Designing a minibinder against the methyltransferase RlmB

Target, 23S rRNA (guanosine(2251)-2'-O)-methyltransferase RlmB from Acidobacteriota: MKHRRSHNNTQPSGGEARGGRSRSAKESPDERDGRDPARAGGTRRPARGESETVRERAPSKAVQPKAVQSSKQADHSRYTNKSRREDSPRREDSPGRGQSLAREGSPGPSDSDGAHVFGVQPVLEMLRAGLRPVERITVAEGTHESRLHEIIELARGAGVPVRRVPRTELQRMVLGTNHQGVVATVAAARYRQTDELLDALSARVGTLDPPLALVLDGVEDPRNLGAIIRTAECAGAHGIFVPERRAAGLTETVAKAAAGALEYVPVARAANVVRLVEELKGRGVWTIGTSAEARTVYTGWDWTQPSALLLGGEGEGLRRLVREHCDVLVSIPLLGKIESLNVSVAAGVILYEAVRQRTAAREAAYKHGRKEMMNDE

Starting binder: MTEKEALLAYLDLAIEFQERRLRRFIESGGNPEQYNPKNPEDHIKTAKIVLEFLKKRREEVRRL

This is the structural model for those sequences.
Amino acid sequence: MKHRRSHNNTQPSGGEARGGRSRSAKESPDERDGRDPARAGGTRRPARGESETVRERAPSKAVQPKAVQSSKQADHSRYTNKSRREDSPRREDSPGRGQSLAREGSPGPSDSDGAHVFGVQPVLEMLRAGLRPVERITVAEGTHESRLHEIIELARGAGVPVRRVPRTELQRMVLGTNHQGVVATVAAARYRQTDELLDALSARVGTLDPPLALVLDGVEDPRNLGAIIRTAECAGAHGIFVPERRAAGLTETVAKAAAGALEYVPVARAANVVRLVEELKGRGVWTIGTSAEARTVYTGWDWTQPSALLLGGEGEGLRRLVREHCDVLVSIPLLGKIESLNVSVAAGVILYEAVRQRTAAREAAYKHGRKEMMNDE
Amino acid sequence: MTEKEALLAYLDLAIEFQERRLRRFIESGGNPEQYNPKNPEDHIKTAKIVLEFLKKRREEVRRL
Repeated sequence: MKHRRSHNNTQPSGGEARGGRSRSAKESPDERDGRDPARAGGTRRPARGESETVRERAPSKAVQPKAVQSSKQADHSRYTNKSRREDSPRREDSPGRGQSLAREGSPGPSDSDGAHVFGVQPVLEMLRAGLRPVERITVAEGTHESRLHEIIELARGAGVPVRRVPRTELQRMVLGTNHQGVVATVAAARYRQTDELLDALSARVGTLDPPLALVLDGVEDPRNLGAIIRTAECAGAHGIFVPERRAAGLTETVAKAAAGALEYVPVARAANVVRLVEELKGRGVWTIGTSAEARTVYTGWDWTQPSALLLGGEGEGLRRLVREHCDVLVSIPLLGKIESLNVSVAAGVILYEAVRQRTAAREAAYKHGRKEMMNDE
Repeated sequence: MTEKEALLAYLDLAIEFQERRLRRFIESGGNPEQYNPKNPEDHIKTAKIVLEFLKKRREEVRRL
């Protein structure tokens, strides 16, 4: 006997959609006000998915973005001063915009589309600072820079491989820059090992900063992924898991959208999201899935508990088997006619409810301990 | 207030809250509107695991 108290719940419609149809509102003239849920009823969930017409797969690196225009920053960086004409134009001027175009159009020769840092001193400073992950240092054969020894030692200490190549190859990589025979390829970010992140989460259970993690199932737009990573860092989340497929990689586009958060929030891959959900549970972390049909609103979960928030892709949300394995499902109420939020916005809404709850709980615990020790004034 | 005292106060509240949730879940037979109904026994297992972690941590902190 299951009782649903007929939970048909619920939705009081208000939404409606009912009868009225005849009024053919088809023309929603304007009414700008569209309250009517016209939609409600017609909620067709058109997966926003079509956007995914994208195909990407491109193994991991999409492309050039960087190179796009923006590459200028890189290092054009003033090094231009030297070449640039700003002072004496000339022939080899990179004048040409061509140069910038070339830069933009060609970096692609190397398959790796990562950003590059050129020149002995800039590479040395990057390694000394240790703020950005380095995928590799490339050195042209025959380079005689005295500081190259220090670069090699720093790279060795950081586990960064050093590769020596013919000078012509290195020239093709960086097209006209003053590289002095040394180039560092910056990784956009590195994935943390899955078990290491799981262990780090479990170690936070029972502390004043309990686990808060995200599991993304099907988030493929790099801008959404970067925004989610940025928001997670701001909210104090401790890590993010992404599936090996149906996910944007940690490309330069993602890193740019994440605005530096990849330096602080670890991201790990999961080969099987359902198994990851079960691993989280075994490590003392509640799993909270999102579903538009969930009757519990996201504010109804106690986010002060060890929690992993699961978010699905734009089209179908969490896959059914993933959703079925979550401990709890929550929804964000939508009051207008549009039937879904952007996934990065949904992440922000829920993460900052967790922030609100956790902040309140810390204040309450602090006041409780104070009363136990002193008079109540 | 010391950091140890703040952590113990937090742990006491978290444990009490979690025990209350577990008790309500068991007494109500599991409320599917608040918990995923696919596998109610897994919910009980998760709750017990979380409580066990919290209680062990409280004991560790008490010994510091």

All structures and binding effects described here are computed predictions, not measurements.

1. Q: In the starting design, the first parent sequence, the binder's R57 in helix 2 rests against target G206. Is the predicted effect of R57→N on affinity enhancing, neutral or detrimental? A: Detrimental, so the parent sequence stays. The variant cannot be placed reliably on the target. Asparagine may be too short to reach the G206 loop, and it also gives up a positive charge.

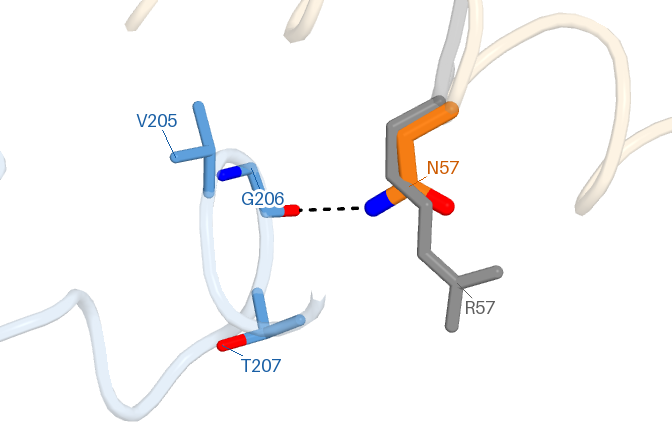
R57→N near target V205, G206 and T207, with the old side chain gray, the new one orange and target residues blue. In every panel, a dashed line is a polar contact in that particular model; the text follows the consensus of the predictions, so the two can differ.

2. Q: Binder A9 grazes target A365 and H368, Y10 lies against L208 and hydrogen-bonds to the T304 backbone, and A47 touches W286. Do A9→Q, Y10→H and A47→I together help or hurt predicted binding? A: They hurt, and are dropped. No dependable binding arrangement emerges. Shortening the tyrosine or crowding either alanine site could be responsible, but these effects cannot be separated.

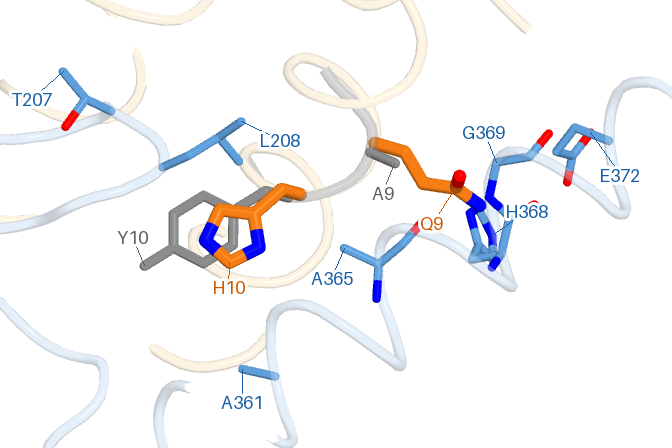
Y10→H and A9→Q with target residues including T207, L208, A365 and H368.

3. Q: Binder A6, in helix 1, only brushes target L208. Would A6→K be expected to compromise the binder's hold? A: Unlikely; the hold probably stays the same, and the parent sequence remains. Lysine finds no lasting partner, and binder N36 loses its hydrogen bond to the target's E324 backbone. A charged tip presumably has little to gain beside a leucine.

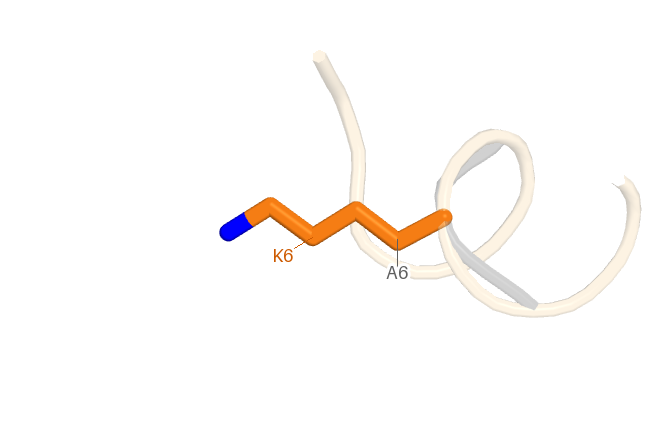
A6→K, with no target residue near enough to be drawn.

4. Q: Binder A6 still has just its light contact with target L208. After A6→L, does predicted binding go down? A: No, it goes up, and this variant becomes the parent sequence. Leucine nestles against target L208, A365 and Y366, and the binder shifts so that its Y10 also meets A365. Leucine probably fills a hydrophobic space that alanine leaves open and lysine does not suit.

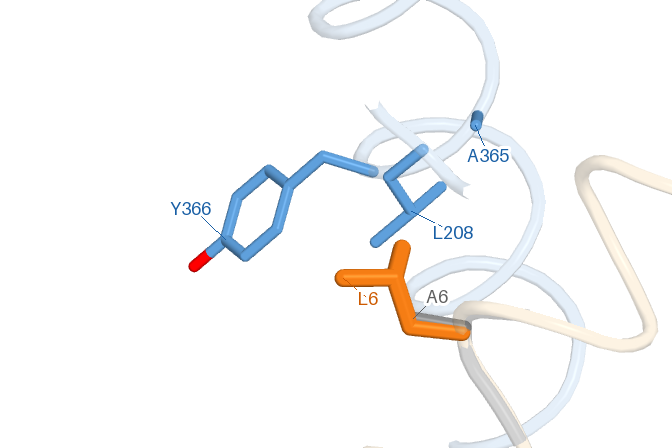
A6→L with target L208, A365 and Y366.

5. Q: Binder R57 lies against target G206. How does R57→Y rate for predicted affinity: enhancing, neutral or detrimental? A: Detrimental, so arginine stays. Tyrosine touches both G206 and T207, but the binder moves. Its Y35 and I49 gain contacts, while M1, N36 and F53 lose theirs with target M373, L329 and R283, respectively. Since asparagine also fares worse, this position may prefer a long, flexible, positive side chain.

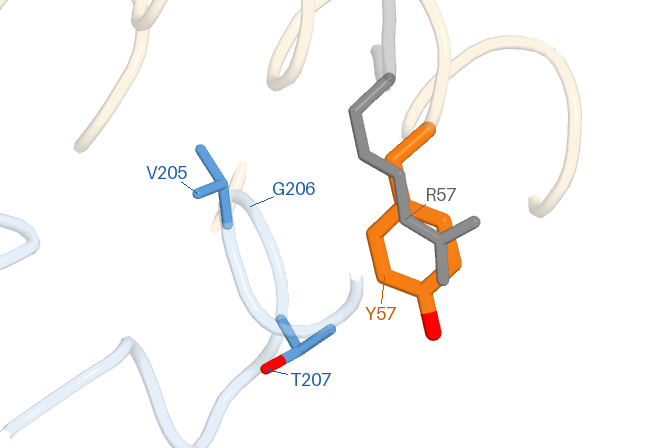
R57→Y with target V205, G206 and T207.

6. Q: Binder F17, in helix 1, leans on target D302. Does F17→Y help or hurt modelled binding? A: Neither, and it is not kept. Tyrosine retains D302 and adds target Q305. As the binder resettles, its A9 meets target A365 and Y10 hydrogen-bonds to the T304 backbone, but M1 leaves M373 and Y10 leaves A365. The gains and losses may simply cancel.

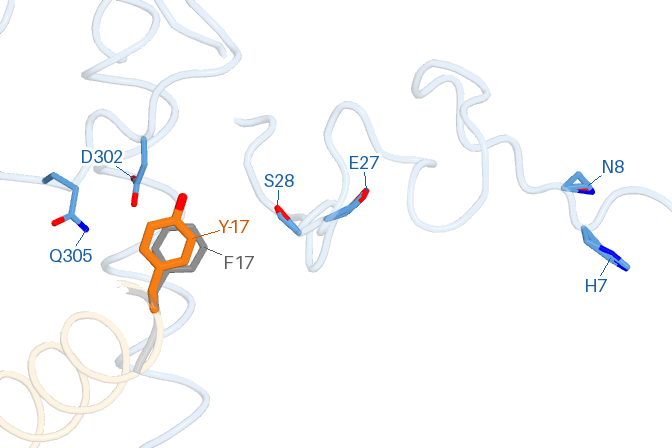
F17→Y with nearby target residues, including D302 and Q305.

7. Q: Binder L7 touches target T207 and L208, while D42 forms a salt bridge with K281 close to the like-charged E278. Would L7→I with D42→E likely weaken the hold? A: Unlikely; the predicted hold is about the same, and the parent sequence stands. Isoleucine keeps only L208, and glutamate loses the bridge while remaining near E278. Binder M1 picks up target R370 in the shifted complex, which may offset those losses.

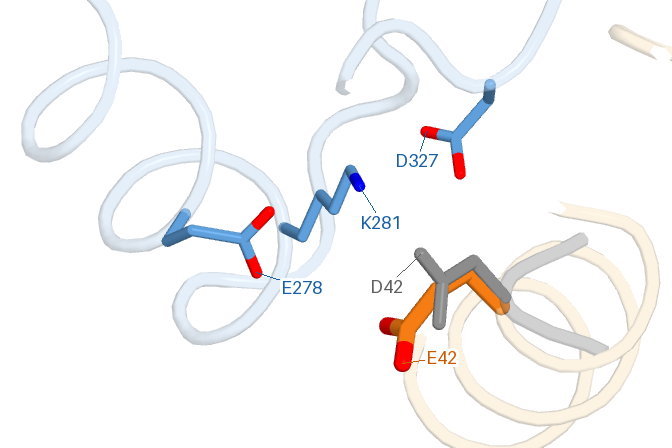
D42→E with target E278, K281 and D327.

8. Q: In helix 2, binder I49 sits against target G282, and F53 against V205, R283 and G284. With I49→F and F53→Y, does predicted binding fall? A: Yes, it falls, and both are discarded. The variant has no trustworthy placement. Glycines let a helix approach the target backbone closely, so extra aromatic bulk may obstruct the fit, though neither substitution is tested alone.

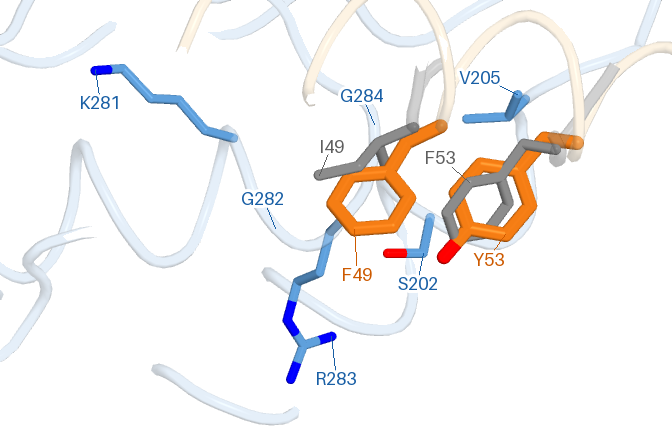
F53→Y and I49→F with target residues including V205, G282, R283 and G284.

9. Q: Binder A9 now contacts target H368. Is A9→S predicted to be enhancing, neutral or detrimental? A: Neutral, so alanine remains. Serine touches target A365 and hydrogen-bonds to the backbone of A365 and G369, while binder Y10 slips off A365. A hydroxyl must shed water to make such bonds, which may leave little net benefit.

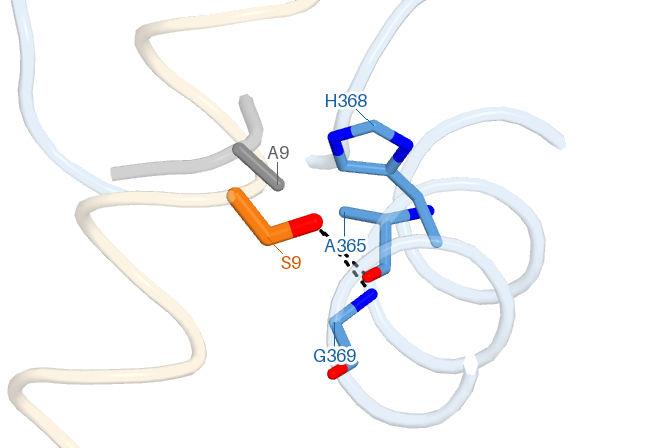
A9→S with target A365, H368 and G369.

10. Q: Binder D12 has no stable partner, T46 touches target W286 and hydrogen-bonds to D327, and R57 meets G206. Do D12→T, T46→I and R57→K help or hurt predicted binding? A: They help, and all three enter the parent sequence. Threonine 12 remains free, lysine keeps G206, and isoleucine lies against target K281, G284 and W286. Binder R21 gains a salt bridge to D302 and contact with Q305, and Y35 reaches W286, although Y10, N36 and A47 lose contacts. Better hydrophobic packing around W286 is a plausible cause, but no single substitution can be credited.

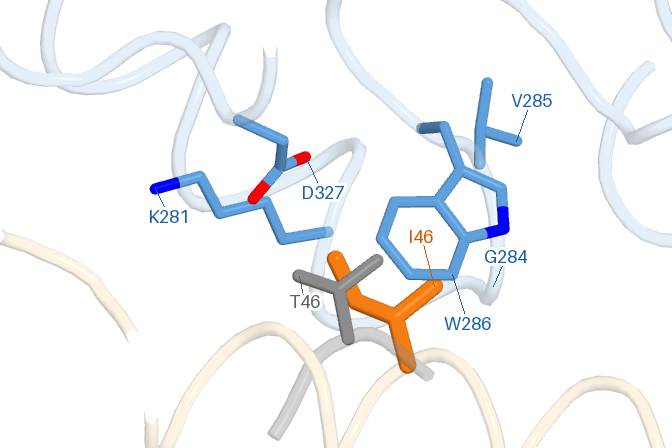
T46→I with target K281, G284, V285, W286 and D327.

11. Q: Binder Q34, in the loop between the helices, hydrogen-bonds to the backbone of target G300. Would Q34→V be expected to compromise the hold? A: Unlikely; the hold probably tightens, and valine is carried forward. It settles against target V328, while binder N39 loses its bond to the E324 backbone as the complex adjusts. A compact nonpolar contact may be worth more here than a flexible side chain's hydrogen bond.

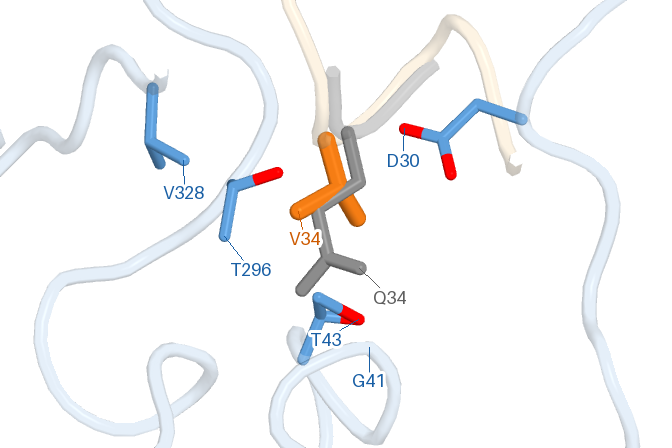
Q34→V with nearby target residues, including T296 and V328.

12. Q: The binder's loop residue P37 makes no persistent contact with the target. After P37→G, does computed binding decline? A: Yes, sharply, so proline stays. No reliable complex is found. Direct contacts do not explain this, but proline restricts the backbone where glycine frees it. P37 probably holds its neighbour N36 in position to bond with the target backbone.

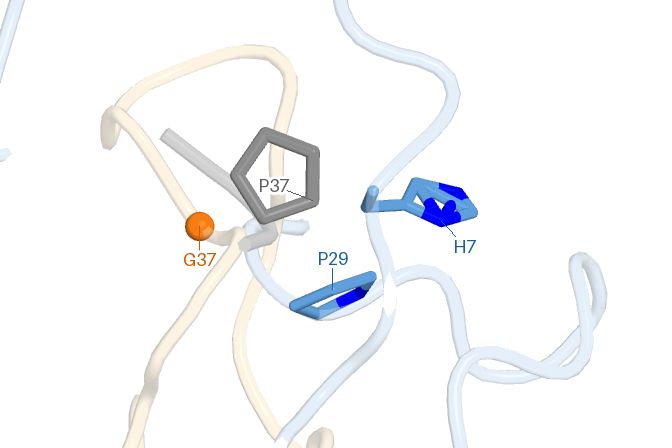
P37→G with target H7 and P29.

13. Q: In the current parent sequence, neither binder F17 nor loop residue N31 touches the target consistently. Are F17→K and N31→K together enhancing, neutral or detrimental to predicted affinity? A: Detrimental, and neither is kept. K17 forms a salt bridge with target D302, while K31 finds no partner. Binder L13, N36 and A47 also gain contacts, so the contacts do not account for the decline. A new salt bridge is no guarantee of a better design.

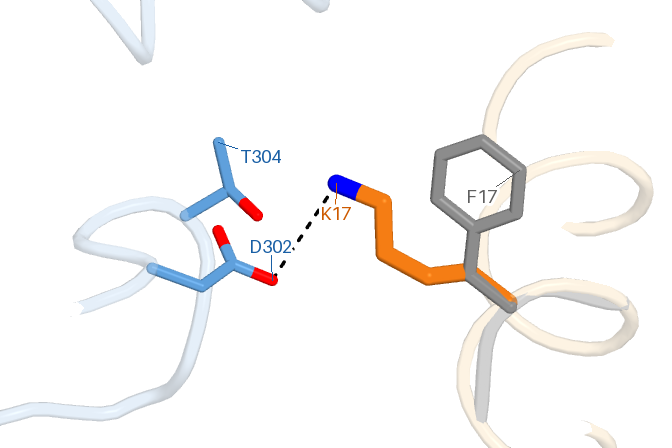
F17→K with target D302 and T304.

14. Q: Binder A14 has no regular target contact, and F53 now touches only target V205. Do A14→Q and F53→K help or hurt modelled binding? A: They help, and both join the parent sequence. Glutamine hydrogen-bonds to target Q305, while lysine keeps V205 and hydrogen-bonds to S202. Binder N39 regains the E324 backbone. Both side chains seem long enough to reach polar partners, though their separate contributions are unknown.

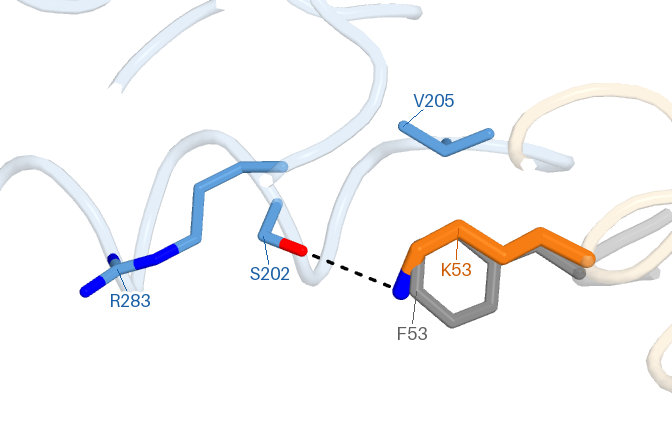
F53→K with target S202, V205 and R283.

15. Q: Binder A9 touches target A365, H43 lies against W286 and D327, and V50 meets G284 and P306. Would A9→S, H43→Y and V50→I likely loosen the hold? A: Yes, the predicted hold weakens, and the parent sequence stays. Serine again bonds to the A365 and G369 backbone, tyrosine keeps only W286, and isoleucine adds W286. Despite some gains elsewhere, binder F25 loses W286, and Y35 loses W301 and V328. Since A9→S is neutral in an earlier parent, crowding by the two larger residues is a reasonable but unproven explanation.

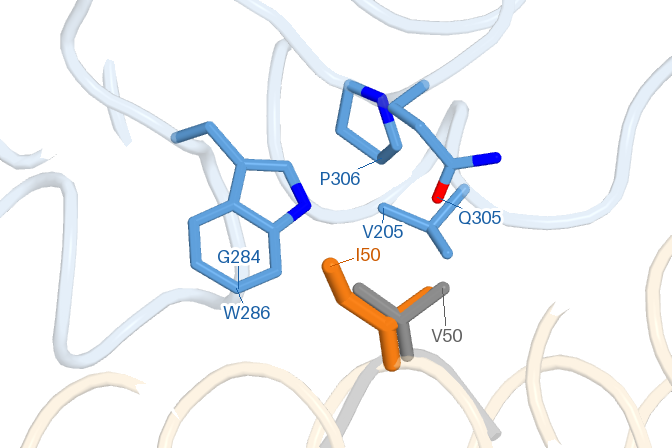
V50→I with target residues including G284, W286 and P306.

The best design is variant 14, which carries A6→L, D12→T, A14→Q, Q34→V, T46→I, F53→K and R57→K. It is predicted to bind far better than the starting binder, with a confidently modelled interface.

Final binder: MTEKELLLAYLTLQIEFQERRLRRFIESGGNPEVYNPKNPEDHIKIAKIVLEKLKKKREEVRRL

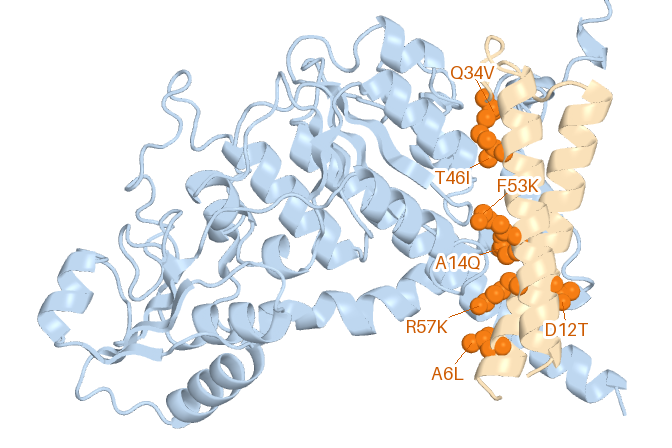
The whole final complex, with the target pale blue, the binder pale orange and side chains that differ from the start as orange spheres.

What does this target want from a binder? The predictions favor hydrophobic side chains in two regions. Around target L208, A365 and Y366, binder L6 is the clearest gain, supported by L7 and Y10. Around target W286 and G284, the best design uses F25, Y35, H43, I46, I49 and V50. In the binder's loop, the predictions favor valine at 34 and a rigid proline at 37, beside N36 and its bonds to the target backbone at E324, C326 and D327.

Around these regions, the favored design places polar residues: binder Q14 at target Q305, K53 at S202, and salt bridges from R21 to D302, E33 to R295, K38 to E324 and D42 to K281. Position 57 appears to suit arginine or lysine. Q14, I46, K53 and K57 each arrive with other substitutions, so their individual value is uncertain.

The predictions argue most strongly against glycine at 37, and also against asparagine or tyrosine at 57. More tentatively, they discourage combining bulkier residues at binder positions 43 and 50, or 49 and 53, and favor preserving the overall fit over adding contacts for their own sake.